# Reviewing a minibinder against a DUF2141 domain

This site on the DUF2141 domain-containing protein of Rhodospirillales bacterium TMPK1 poses a mixed chemical problem. Its strands offer mostly nonpolar side chains, with a glutamate among them, while its loops combine greasy residues with polar and charged groups. A binder has to cover the nonpolar surface without leaving buried polar atoms short of partners.

Target sequence: MKHASPGLLLAAFLWALPPTPFASAADLIIDVTNVRSSRGHVALAVCDPERFGGPDCTLVGASEAREGTTRVIVRNVPPGRWAVEAFHDENDNQQFDTNFLGLPTEGFGFSNDPRLRGKPLFEESAIDVREPRTEITLRLRNSLFE

Starting binder, a helical protein of 68 residues: NAVYEYFRKALEEAGDDDEAFEELAEELYELIEELAEEGDDEAYEEAYELYYIFAYTLNMRRMSKAFQ

Predicted complex (target, then binder):
């Protein structure tokens, strides 16, 4: 008589992963200087330490080159430590070009303008990105000897 | 310069092969260590300059693949 259980306890098990912190985001404004021509594009990557110097940096940006200074804006950058690597893709082939001697023929540079010695290191290029926007200058080098 | 000619030729053969490029960089680093032990400062500086070129060129070639 009357002992039908009327209630399923629906513990809706939200598979609550631990709350991912809501990712805050910043606009990273990069004024790329020493751009030698208005040909092609200035291309850059915004890299975490694990991806620095590799093909899969987390965020990328590009702008049509403007001789002198070219502004590139990368949006939705999480606040934190990042390194920016840039090159002037003058012929729009999406490659970093070298000559027959293996020397770079396109301008390139790193945030924080590190002295070029040994291998490229994340910590020498590292910048702090903060909300709501962070603005940096990145100087291109048009040869390894600048 | 014999060092420059050797590594320049090897670089041309490596082309887009990042593994071959890394092997050349390691080979050059070993040469740098030998030159440092011998005390040949001029040869050491030349070899180190080539290593520097390889290291930064490789970095930028890899990074640029993010756009391919």

The binder's third helix supplies most of the interface, and its first helix reaches the target loop around Leu101. All structures here are computer models, and the effects on binding are predicted from them rather than measured. Each design is compared with the template, the best design up to that point.

## Tyr56Ile and Ala66Leu

With Tyr56Ile and Ala66Leu, both in the third helix, the modelled interaction gets stronger. Ala66 only grazes the target's Pro55 and Val60, whereas leucine rests against both and reaches Asp56 and Cys57, plausibly filling spare room. Ile56 keeps the target's Leu116, Pro120 and Leu144 and adds Phe108, giving up Phe110, Lys119 and a hydrogen bond to the Arg117 backbone. Either mutation could be responsible, and both enter the template.

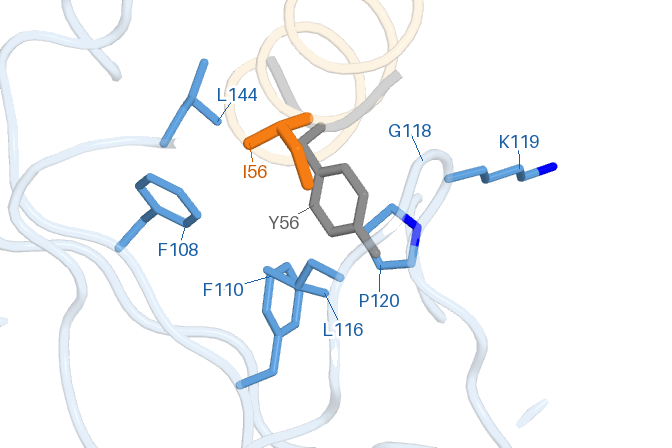
Tyr56Ile near target Phe108, Leu116 and Pro120, with the old side chain gray, the new one orange and target residues blue. In every panel, a dashed line is a polar contact in that particular model; the description keeps to bonds found in a majority of the models.

## Arg8Tyr and Phe54Tyr

The design carrying Arg8Tyr and Phe54Tyr comes out about level in the prediction. Neither original residue has a steady target contact. Tyr8, in the first helix, now leans on the target's Leu101, and Tyr54, in the third, just brushes it. The added contact brings no evident benefit, so the template stands.

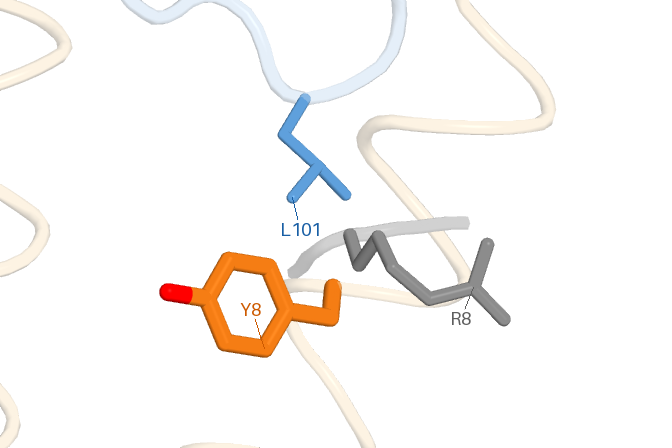
Arg8Tyr beside target Leu101.

## Tyr52Ile and Met60Trp

Tyr52Ile with Met60Trp falls far behind in the prediction. In the template, Tyr52 lies against the target's Leu116, Leu144 and Phe145 and hydrogen-bonds to the Leu144 backbone, while Met60 sits among target Phe96, Phe108 and Phe110. The variant cannot be placed reliably, so its contacts are unknown. Tryptophan may be too bulky for that aromatic cluster, though losing the tyrosine could also matter.

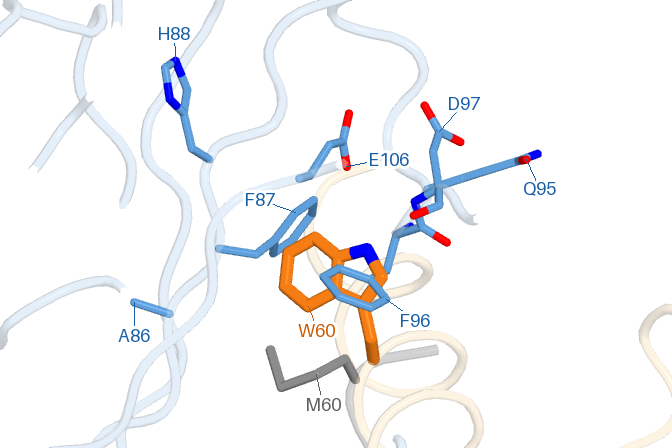
Met60Trp, laid onto the template's pose, near target Phe87 and Phe96.

## Met63Arg and Ser64Asn

After Met63Arg and Ser64Asn, the modelled interaction gets much weaker. The binder's Met63 normally covers target strand residues Ala45, Glu85, Ala86 and Phe87, and Ser64 hydrogen-bonds to the backbone of target Phe96. No trustworthy arrangement emerges for the new pair. Burying arginine's charge may be costly even near Glu85, and asparagine may crowd the serine's space.

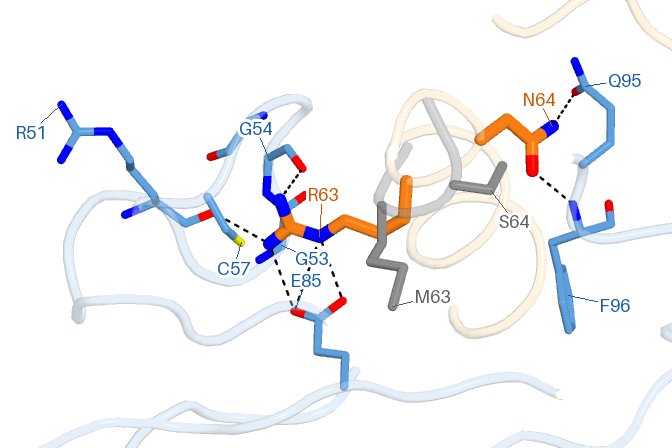
Met63Arg and Ser64Asn with target Glu85, Gln95 and Phe96.

## Tyr52Met and Ser64Ala

Tyr52Met and Ser64Ala leave the modelled interaction essentially unchanged. Met52 keeps the tyrosine's neighbours and adds target Arg117, and Ala64 still fits against target Phe87 and Gln95. Hydrogen bonds to the target backbone at Leu144 and Phe96 disappear, suggesting that they are dispensable here or offset by other changes. Neither mutation is kept.

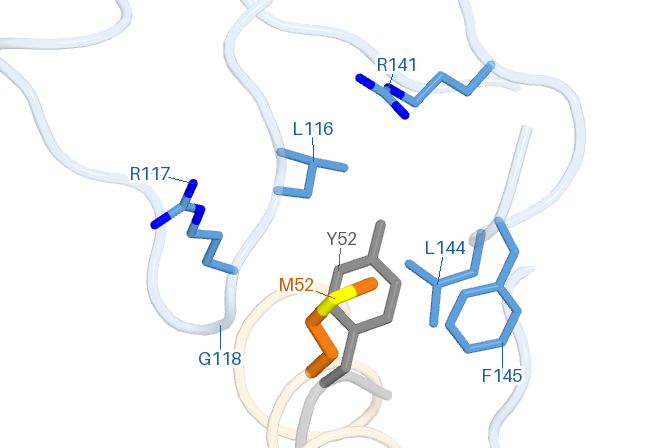
Tyr52Met among target Leu116, Arg117, Leu144 and Phe145.

## Arg8Tyr and Leu11Lys

Pairing Arg8Tyr with Leu11Lys in the first helix puts the design ahead in the prediction. Unlike the arginine, Tyr8 touches the target's Leu101 and hydrogen-bonds to its backbone. Lys11 has less contact with target Gly102 than leucine does, but the binder's Thr57 gains a hydrogen bond to that glycine's backbone. Since Arg8Tyr brings no gain alongside Phe54Tyr, the lysine or the combination may be what helps. This design becomes the template.

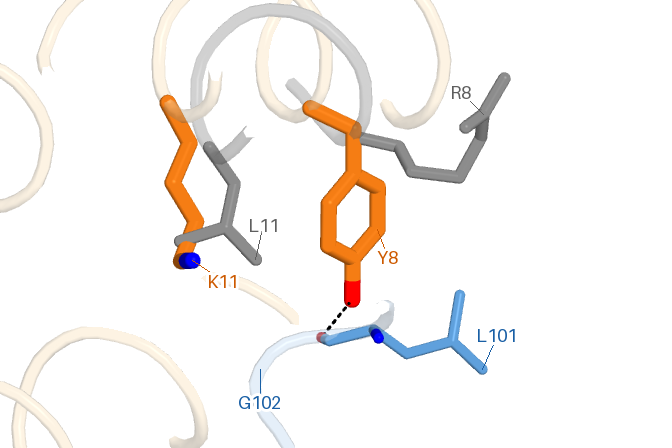
Arg8Tyr and Leu11Lys beside target Leu101 and Gly102.

## Tyr52Met, Phe54Tyr and Met63Leu

The modelled interaction gets weaker with Tyr52Met, Phe54Tyr and Met63Leu. Met52 loses target Leu116 and the hydrogen bond to Leu144, Tyr54 finds no steady partner, and the binder's Tyr8 loses its hydrogen bond. Leu63 meets the same strand residues as methionine, although its branched shape may fit them less comfortably. The three effects cannot be separated here.

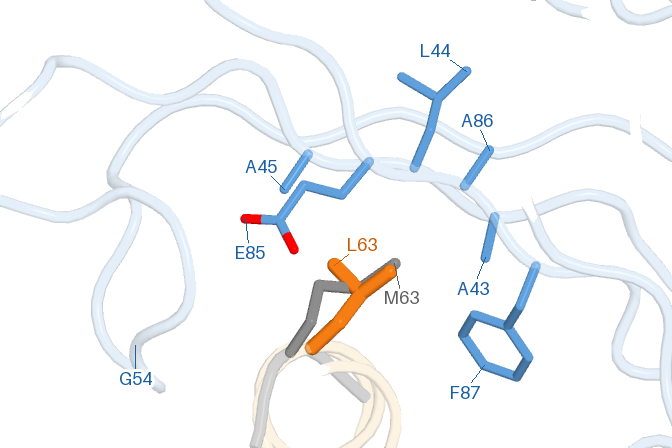
Met63Leu against target Ala45, Glu85, Ala86 and Phe87.

## Arg62Asn and Met63Leu

Arg62Asn and Met63Leu together come out behind in the prediction. Asn62 stays against target Gly54 and adds Pro55 and a hydrogen bond to the Gly53 backbone, while Leu63 adds target Leu44. These gains do not explain the setback. As in the previous design, however, the binder's Phe67 loses target Gln94, hinting that leucine disturbs the seating of the helix end.

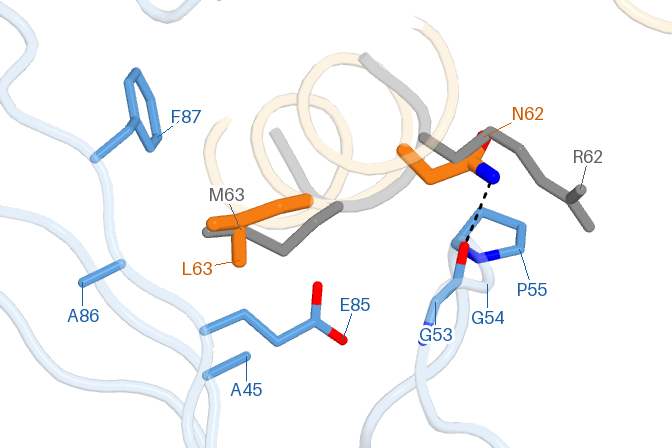
Arg62Asn and Met63Leu with target Gly53, Gly54, Pro55 and Phe87.

## Met60Ile and Leu66Phe

With Met60Ile and Leu66Phe, the design lands far behind in the prediction. Its position on the target is too uncertain for contacts to be read. Isoleucine branches close to the backbone and may not follow methionine's path among the target's phenylalanines. Alternatively, Phe66 may overfill the space beside target Pro55 and Val60.

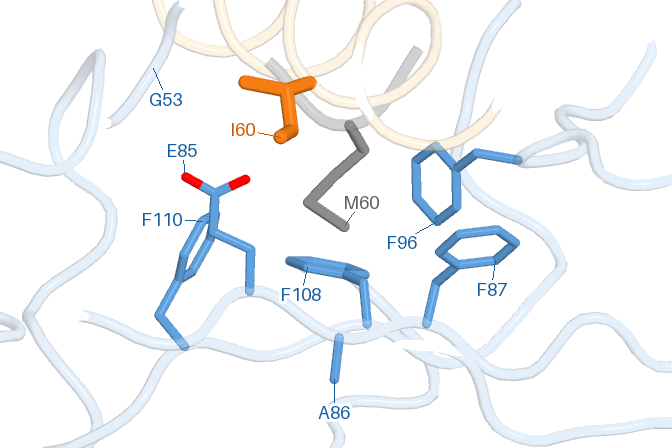
Met60Ile near target Phe96, Phe108 and Phe110.

## Glu12Gln, Tyr52Met and Phe54Tyr

Combining Glu12Gln, Tyr52Met and Phe54Tyr makes the modelled interaction stronger. In the first helix, neutral Gln12 settles against target Phe100, where glutamate has no steady contact. Met52 shifts from target Leu144 and Phe145 toward Gly118, and Tyr54 skims target Leu101. The binder's Lys11 also closes onto target Leu101 and Gly102.

The same mutations at 52 and 54 lose ground when accompanied by Met63Leu, which suggests that Gln12 helps, Leu63 hurts, or both. All three new residues join the template.

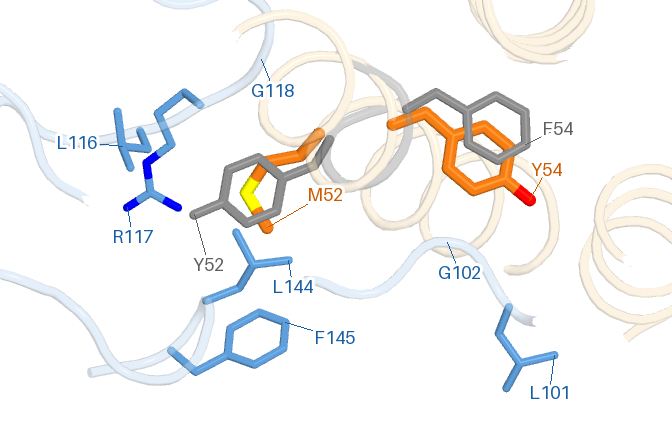
Tyr52Met and Phe54Tyr with target Leu101, Leu116, Arg117 and Gly118.

## Arg61Ser and Arg62Asn

Arg61Ser and Arg62Asn weaken the modelled interaction. In the current template, these third-helix arginines hydrogen-bond to the target backbone at Phe96 and Gly53, respectively. Both bonds vanish: Ser61 hardly reaches Phe96, and Asn62 retains only its contact with target Gly54. The shorter side chains seem to serve these loops less well in this setting.

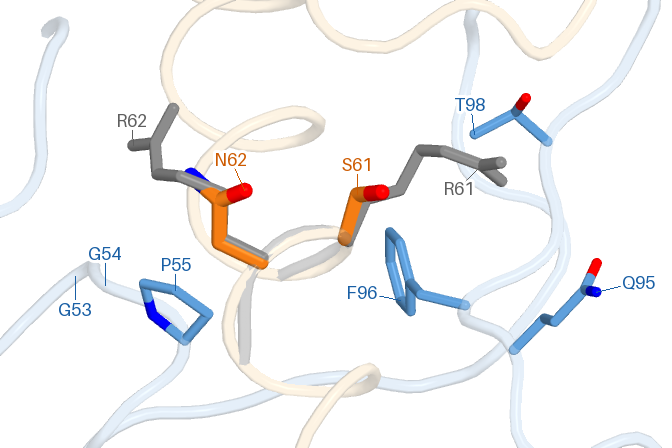
Arg61Ser and Arg62Asn near target Gly53, Gly54 and Phe96.

## Asn59Thr and Met63Leu

The prediction puts Asn59Thr with Met63Leu far behind the template. Asn59 hydrogen-bonds to the target's Glu85; threonine stays against target Phe110 and Pro120 but drops that bond. Leu63 still covers Glu85, so the carboxylate may be left shielded from water and short of a partner. This is the third setback involving Met63Leu, each with different companions.

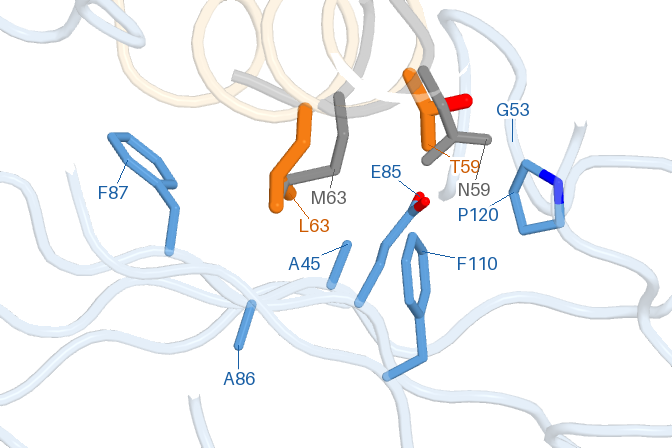
Asn59Thr and Met63Leu around target Glu85, Phe110 and Pro120.

## Met63Tyr and Phe67Trp

Met63Tyr and Phe67Trp make the modelled interaction much weaker. The template's Phe67 lies against target Ala43, Leu44, Val60, Phe87 and Gln94, one helical turn beyond Met63. The variant has no dependable placement. Larger rings at these neighbouring positions could hold the helix away from the strands.

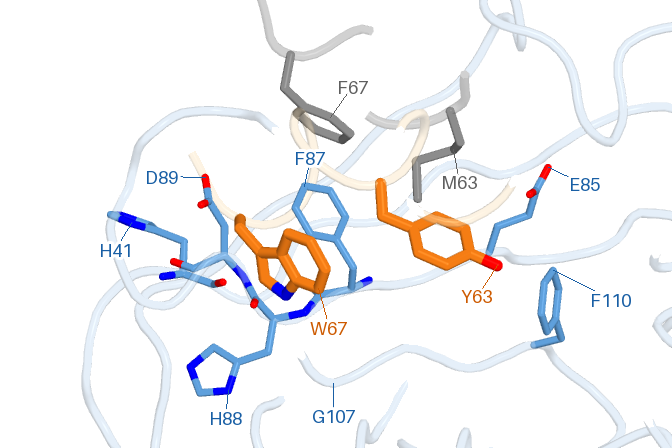
Met63Tyr and Phe67Trp, laid onto the template's pose, near target Glu85, Phe87 and Phe110.

## Lys11Phe and Asn59His

The design with Lys11Phe and Asn59His comes out far behind in the prediction. Phe11 gives up lysine's contacts with target Leu101 and Gly102, and the binder's Gln12 and Thr57 lose target Phe100 and Thr98. His59 preserves the bond to target Glu85 and additionally reaches the target's Phe52 and Gly53. A looser hold on the Leu101 loop or crowding by histidine could be responsible; keeping the Glu85 bond is evidently not enough.

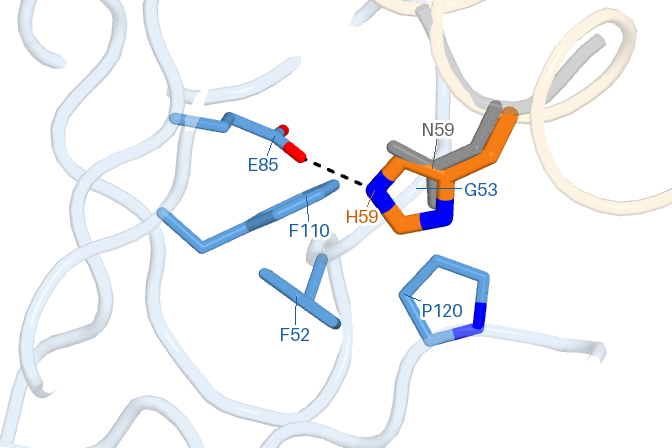
Asn59His among target Phe52, Gly53, Glu85 and Phe110.

## Glu49Thr and Ser64His

With Glu49Thr and Ser64His, the modelled interaction weakens sharply. Position 49, in the third helix, only brushes target Phe145 with either residue. His64 keeps serine's bond to the target's Phe96 backbone and adds bonds at Gln94 and Gln95, which does not explain the decline. Its bulk may displace the helix, since the binder's Met52 loses target Arg117 and Ile56 loses target Leu116.

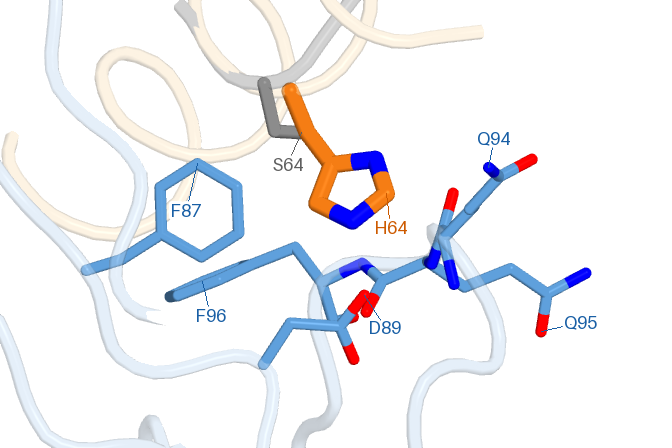
Ser64His beside target Phe87, Gln94, Gln95 and Phe96.

## Arg62Asn and Ser64Ala

Arg62Asn plus Ser64Ala falls behind in the prediction. Asn62 picks up target Pro55 but lacks arginine's bond to Gly53. Ala64 loses touch with target Phe96, and neither it nor the binder's Arg61 bonds to that backbone. Because Ser64Ala is tolerated alongside Tyr52Met in an earlier template, the cost may come from position 62 or from the combined losses.

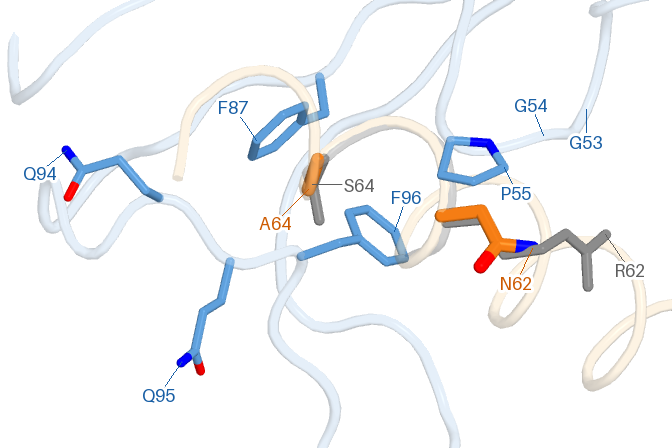
Arg62Asn and Ser64Ala with target Gly53, Pro55, Phe87 and Phe96.

## Lys11Leu and Leu66Gln

The modelled interaction gets far weaker with Lys11Leu and Leu66Gln. Leu11 keeps target Leu101 but loses Gly102. Gln66 hydrogen-bonds to the target backbone at Gly54 and Cys57, yet gives up leucine's close fit against Asp56 and Cys57. Those bonds may not repay the cost of stripping water from an amide, although reverting position 11 may contribute too.

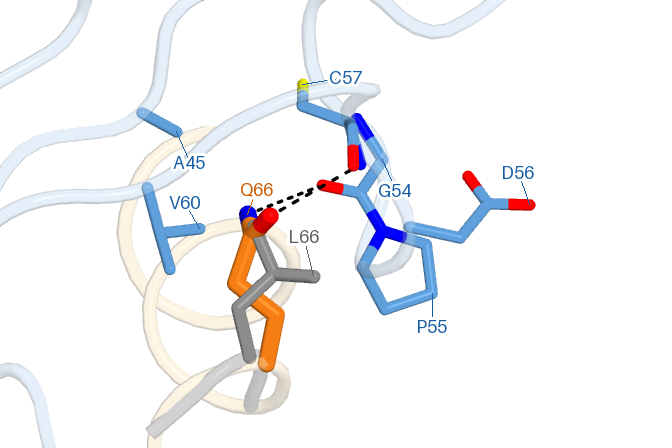
Leu66Gln against target Gly54, Pro55, Cys57 and Val60.

## What this target wants from a binder

The best design carries Arg8Tyr, Leu11Lys, Glu12Gln, Tyr52Met, Phe54Tyr, Tyr56Ile and Ala66Leu. It comes out far ahead of the starting binder in the prediction, with a confidently modelled interface.

Final sequence: NAVYEYFYKAKQEAGDDDEAFEELAEELYELIEELAEEGDDEAYEEAYELYMIYAITLNMRRMSKLFQ

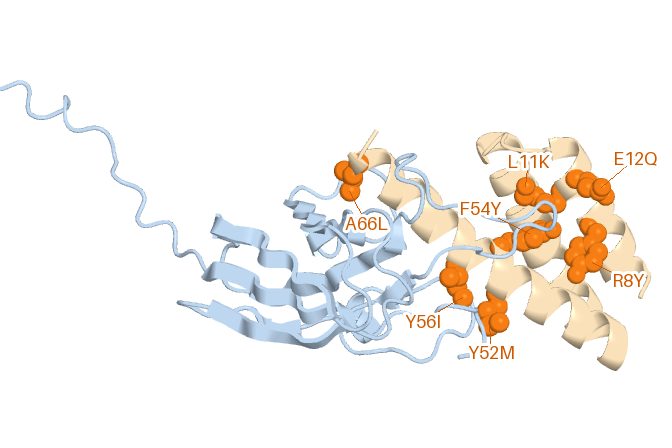
The whole final complex, with the target pale blue, the binder pale orange and side chains that differ from the start as orange spheres.

The predictions favor a third helix with a closely fitted nonpolar face. Binder Ile56 meets target Phe108 and Leu116, flexible Met60 enters the phenylalanine cluster, Met63 and Phe67 cover the strands, and Leu66 sits by target Pro55 and Val60. Binder position 52 accommodates tyrosine or methionine.

Around that face, they favor polar residues of suitable reach: Asn59 for target Glu85, a small Ser64 beside target Phe96, and arginines at 61 and 62 for the loop backbones. On the first helix, Tyr8, Lys11 and Gln12 are the preferred set for the target loop from Phe100 to Gly102.

The predictions disfavor designs with bulkier rings at binder positions 60, 63, 66 or 67, branched replacements for Met60 or Met63, a charge at 63, an amide at 66, larger residues at 64, or threonine or histidine at 59. Because the mutations come in combinations, each of these preferences is an inference. Extra hydrogen bonds and contacts repeatedly appear in designs predicted to be weaker, so preserving the fit of the nonpolar face seems the better guide.